The starting design was an antibody Fv directed at a DUF6415 family natural product biosynthesis protein from Streptomyces.

Target sequence: MDDESGESALPVDLVTIARTVERVLGRGPGLPERSWVDATTRQLQGQLSLLLLEDLGDTDSAPVRELHRTAYRLLDRHGRPDAGTPPSHAYAYLRRLATVTRAVAALYASGSQ

Starting design: VH: QVQLQESGPGLVKPSETLSLTCTVSGFSISRADWHWVRQAPGKGLEWLGVINRVGRTDYNTPFTSRLTISVDTSKNQFSLKLSSVTAADTAVYYCARFSAIDDNHWGQGTLVTVSS VL: EIVLTQSPDFQSVTPKEKVTITCRASQSVFNLLHWYQQKPDQSPKLLIKHASTLQSGIPSRFSGSGSGTDFTLTINSLEAEDAATYYCQQIQQLPFTFGQGTKLEIK

Residues are numbered sequentially along each chain, and binder residues are marked heavy or light. The heavy chain covered the target's E54–T59 loop and the helical surface around Y72, with CDR-H3 reaching target L50 and E54. The light chain lay along the target helix from R42 to L53. All structures and binding outcomes came from computational models of the interface, and none was measured.

## Mutant 1

Heavy R53→K/light L32→R was of interest because it impaired predicted binding. Heavy R53 had hydrogen-bonded to target Y72 and the backbone of L52 and E54, while light L32 rested against target G46 and L50. The mutant bound in a different pose, with the lysine only grazing target L53 and the new arginine reaching target E7, L10 and D13. Neither change could be blamed alone, and the starting design remained the parent sequence.

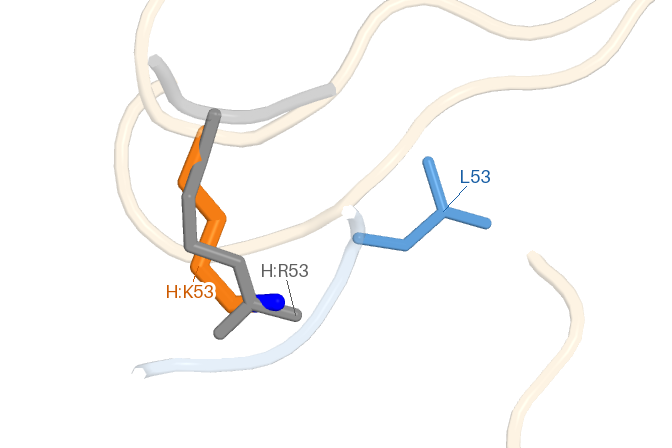
Heavy R53→K near target L53, with the old binder laid onto the new pose, the old side chain gray, the new one orange and the target blue. Here and below, any dashes link polar atoms that lie close in one sampled model; only those that persist from model to model count as bonds in the text.

## Mutant 2

Once heavy V54→D was introduced, the binder was predicted to hold the target far more loosely. This CDR-H2 valine had packed against target R69 and Y72, and the mutant gave no reliable pose. Despite the nearby arginine, the cost of partly burying a carboxylate probably outweighed any attraction.

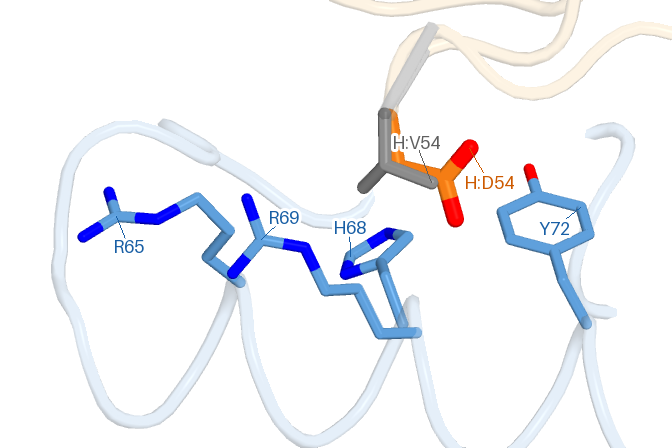
Heavy V54→D, laid onto the parent pose, with target R65, H68, R69 and Y72.

## Mutant 3

In the heavy F27→N/heavy F98→L mutant, modelled recognition of the target was much poorer. Heavy F27 had leaned on target D55, and heavy F98 had brushed target L53. With both rings gone, the binder could not be placed with confidence, perhaps because they also supported CDR-H1 and CDR-H3.

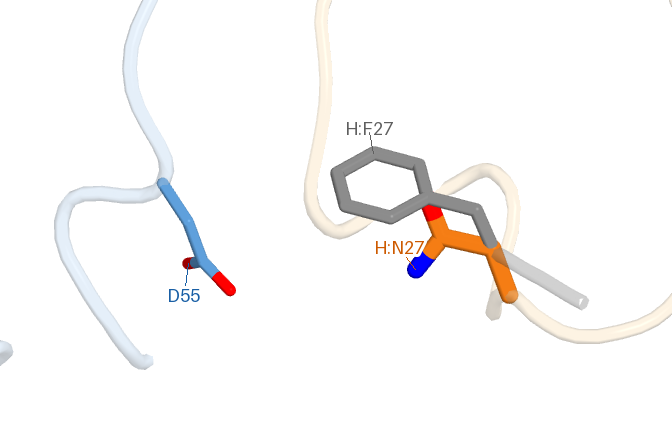
Heavy F27→N with target D55.

## Mutant 4

Bearing heavy F98→V, the binder was expected to bind far less strongly. No dependable complex emerged, which the phenylalanine's marginal contact with target L53 did not explain. A small, branched side chain may have left the base of CDR-H3 poorly filled.

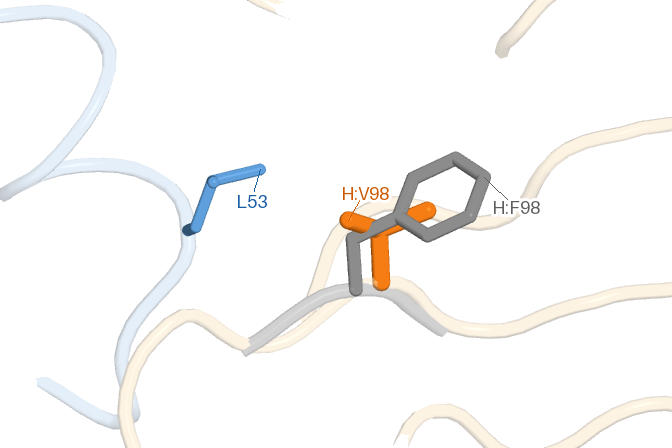
Heavy F98→V with target L53.

## Mutant 5

Computed against the parent sequence, heavy V54→H was strongly negative for binding. The valine's packing on target R69 and Y72 gave way to an uncertain pose. Together with the aspartate result, this suggested a site suited to a compact, nonpolar side chain.

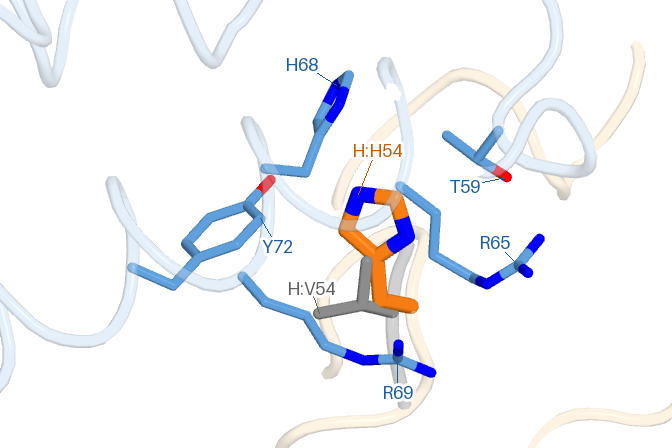
Heavy V54→H, laid onto the parent pose, with target T59, R65, H68, R69 and Y72.

## Mutant 6

Heavy D33→I/light Q92→Y merited attention because it severely impaired predicted binding. Heavy D33 had hydrogen-bonded to target Y72, and light Q92 to the backbone of target R42. The mutant had no trustworthy pose, and the loss of either polar anchor could have been responsible.

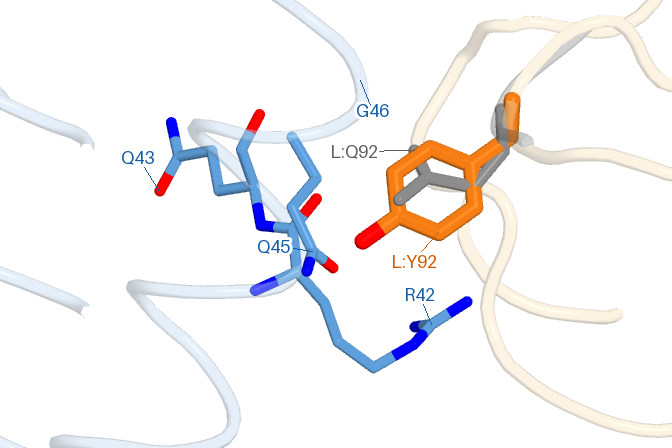
Light Q92→Y, laid onto the parent pose, with target R42, Q43, Q45 and G46.

## Mutant 7

With heavy A100→W/light Q93→Y in place, the modelled binder bound much more loosely. Heavy A100 had sat against target L50, its backbone bonded to target E54, whereas light Q93 only skimmed target R80. No convincing pose was found. Crowding by tryptophan was a plausible cause, although that change was not tested alone.

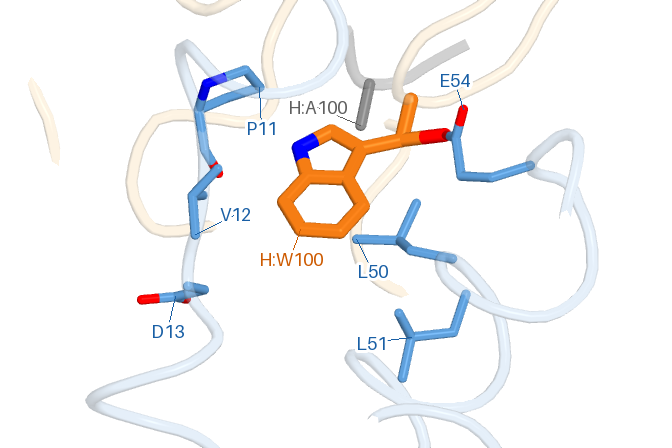
Heavy A100→W with target P11, V12, D13, L50, L51 and E54.

## Mutant 8

In the light S56→E/light L94→I mutant, predicted recognition was far poorer. Light S56 had made no stable target contact, and light L94 lay at the fringe of target R77 and R80. These contacts did not explain why the pose became unreliable.

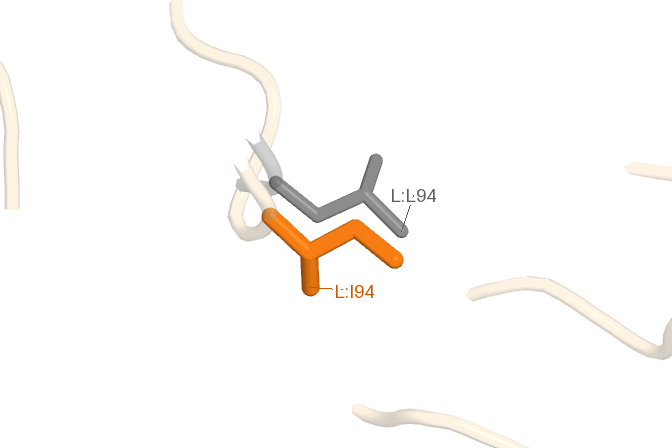
Light L94→I, with no target residue close enough to be drawn.

## Mutant 9

Carrying heavy S30→G/heavy R56→Y, the binder was predicted to bind more strongly. The glycine gave up a faint contact with target T59. Heavy R56 had scarcely reached target D76, but the tyrosine packed against target R69 and Y72. A neutral ring probably suited this arginine-rich helix better than another positive charge, though the two changes were not separated. This mutant became the parent sequence.

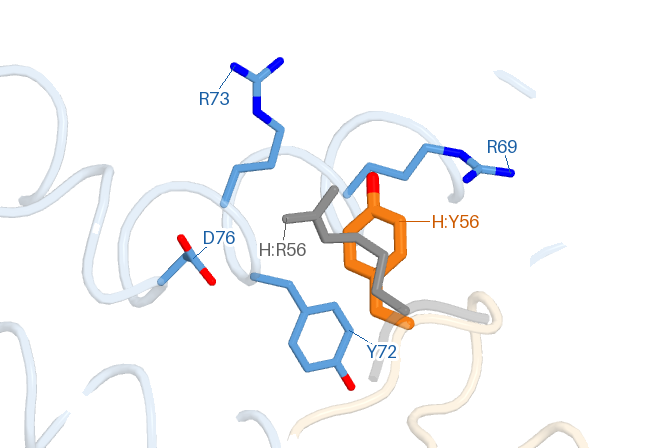
Heavy R56→Y with target R69, Y72, R73 and D76.

## Mutant 10

Computed against the new parent sequence, heavy F98→Y was positive for binding. A glancing contact with target L53 became firmer packing, and heavy R97 gained a hydrogen bond to that residue's backbone. Packing of heavy F27 on target D55 and of light F96 on target L53 was lost. Unlike leucine or valine, tyrosine kept the aromatic ring, and its hydroxyl may have adjusted how CDR-H3 sat. The change was carried forward.

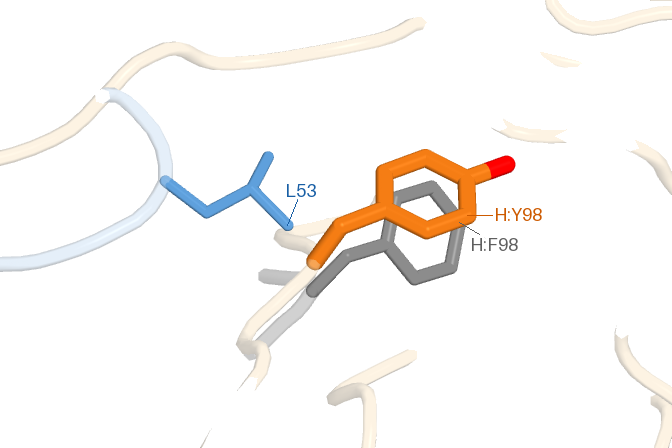
Heavy F98→Y with target L53.

## Mutant 11

Heavy S99→Y was notable because it sharply reduced predicted binding. The serine had hydrogen-bonded to target E54, whereas the tyrosine made only slight contact with target L53 and E54. Its hydroxyl presumably lay too far from the backbone to replace that short link.

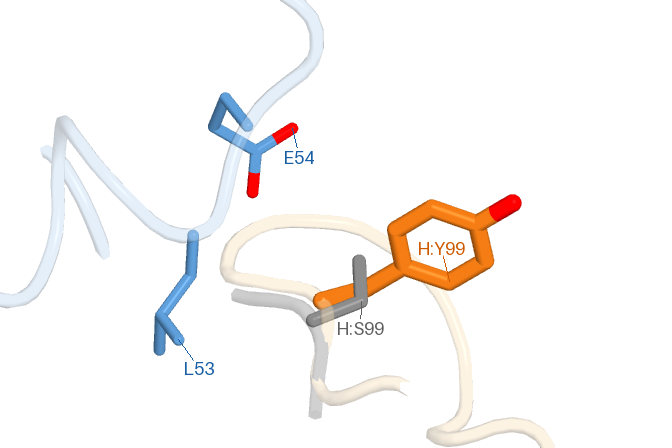
Heavy S99→Y with target L53 and E54.

## Mutant 12

Once heavy R53→K/light Q93→I was introduced, the binder was expected to bind more tightly. The lysine kept the hydrogen bonds to the target L52 and E54 backbone, added one to H68, and packed on Y72 instead of bonding to it. Light I93 settled against target Q45 and R80, where glutamine had only skimmed R80. Heavy R97 lost its bond to target L53.

The contrast with mutant 1 suggested that light L32→R had been the liability there, although the parent sequences differed. Neither change could be credited alone, and both were carried forward.

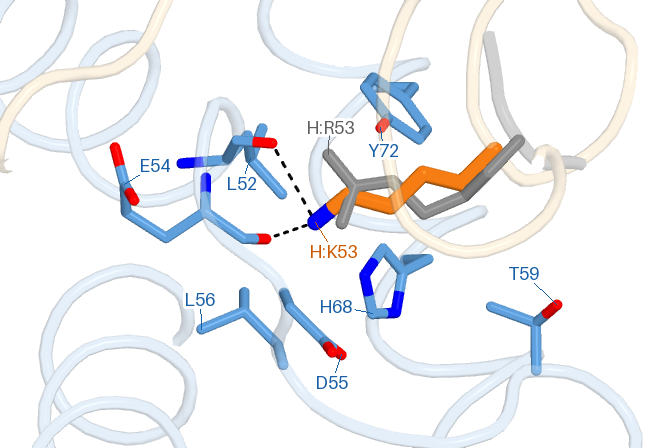
Heavy R53→K with target L52, E54, D55, L56, T59, H68 and Y72.

## Mutant 13

In the heavy D33→L/light T53→I mutant, computed recognition was much poorer, and no secure pose remained. Light T53 had lacked a consistent target contact, while heavy D33 had bonded to target Y72. As in mutant 6, a nonpolar replacement could not accept that hydrogen bond, a likely cause that neither mutant isolated.

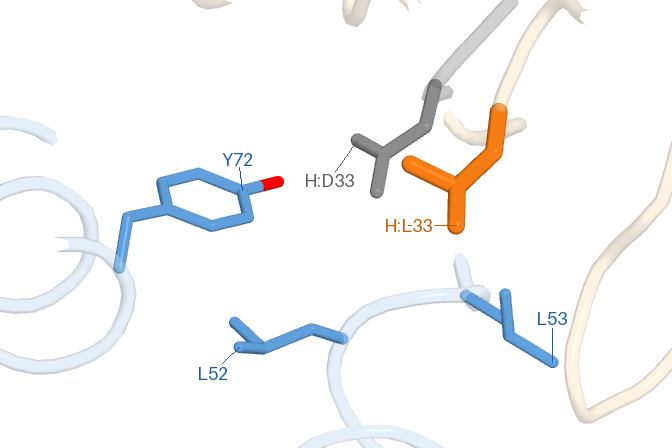
Heavy D33→L, laid onto the parent pose, with target L52, L53 and Y72.

## Mutant 14

Bearing heavy A100→V/light Q92→T, the binder was predicted to bind far less strongly. The valine kept alanine's contacts and added packing on target V12 and E54. The threonine lost glutamine's bond to the target R42 backbone and bonded through its own backbone to target S49. Although some packing was gained elsewhere, heavy I101 left target P11 and light I93 left target Q45. The new contacts may therefore have reflected a shifted, less favorable fit.

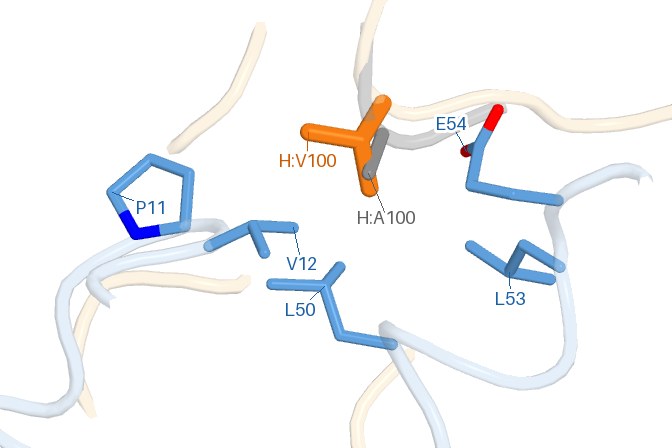
Heavy A100→V with target P11, V12, L50, L53 and E54.

## Mutant 15

Computed against the parent sequence, heavy G30→S/heavy Y59→H was essentially flat for binding and was not retained. Both glycine and serine at heavy 30 grazed target T59. Heavy 59 bonded to target R77 through its backbone, which histidine preserved. The tolerated return of serine hinted that heavy Y56 had supplied the gain in mutant 9.

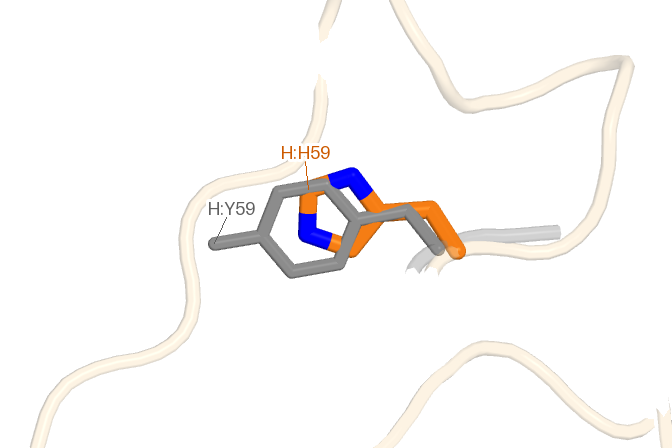
Heavy Y59→H, with no target residue close enough to be drawn.

## Mutant 16

Heavy K53→P was informative because it greatly impaired predicted binding. The lysine's hydrogen bonds to target L52, E54 and H68 disappeared, leaving proline resting on target T59. Proline has no hydrogen-bond donor and may also have distorted CDR-H2. New contacts elsewhere, including heavy I101 on target Y108, did not compensate.

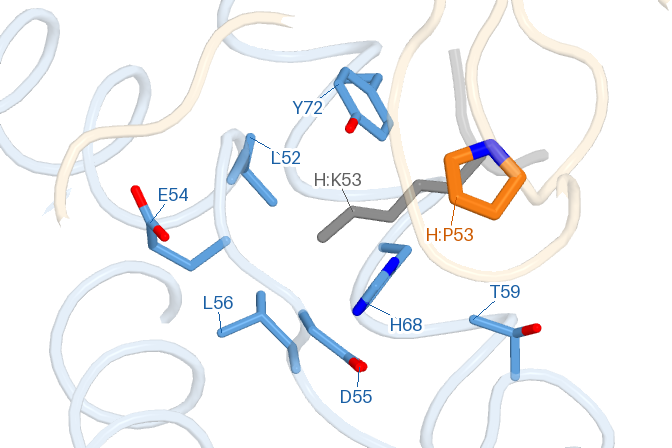
Heavy K53→P with target L52, E54, D55, L56, T59, H68 and Y72.

## Final design and target preferences

The best design was mutant 12, whose predicted binding far exceeded that of the start. It carried heavy S30→G/R53→K/R56→Y/F98→Y and light Q93→I.

Final sequence: VH: QVQLQESGPGLVKPSETLSLTCTVSGFSIGRADWHWVRQAPGKGLEWLGVINKVGYTDYNTPFTSRLTISVDTSKNQFSLKLSSVTAADTAVYYCARYSAIDDNHWGQGTLVTVSS VL: EIVLTQSPDFQSVTPKEKVTITCRASQSVFNLLHWYQQKPDQSPKLLIKHASTLQSGIPSRFSGSGSGTDFTLTINSLEAEDAATYYCQQIQILPFTFGQGTKLEIK

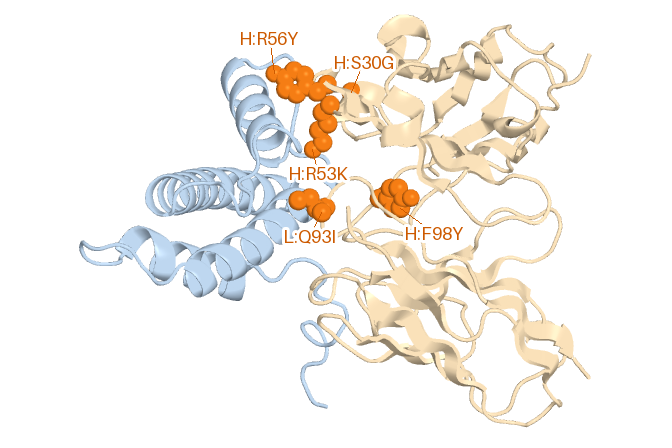
The final complex, with the target pale blue, the binder pale orange and side chains that differ from the start as orange spheres.

Around target R69 and Y72, the predictions favored a compact nonpolar residue at heavy 54 and, on the evidence of paired changes, tyrosine at heavy 56 and a hydrogen-bond acceptor at heavy 33. Along target L52–E54, they favored a long hydrogen-bond donor at heavy 53, an aromatic ring at heavy 98, preferably tyrosine, serine at heavy 99 and probably alanine at heavy 100. The target's R42–L50 stretch appeared best matched by nonpolar residues at light 32 and 93 and glutamine at light 92, again judged from paired changes.

The predictions disfavored aspartate or histidine at heavy 54, proline at heavy 53, loss of the ring at heavy 98 and bulk at heavy 99. Less certainly, they argued against enlarging heavy 100, making heavy 33 nonpolar or placing a positive charge at light 32.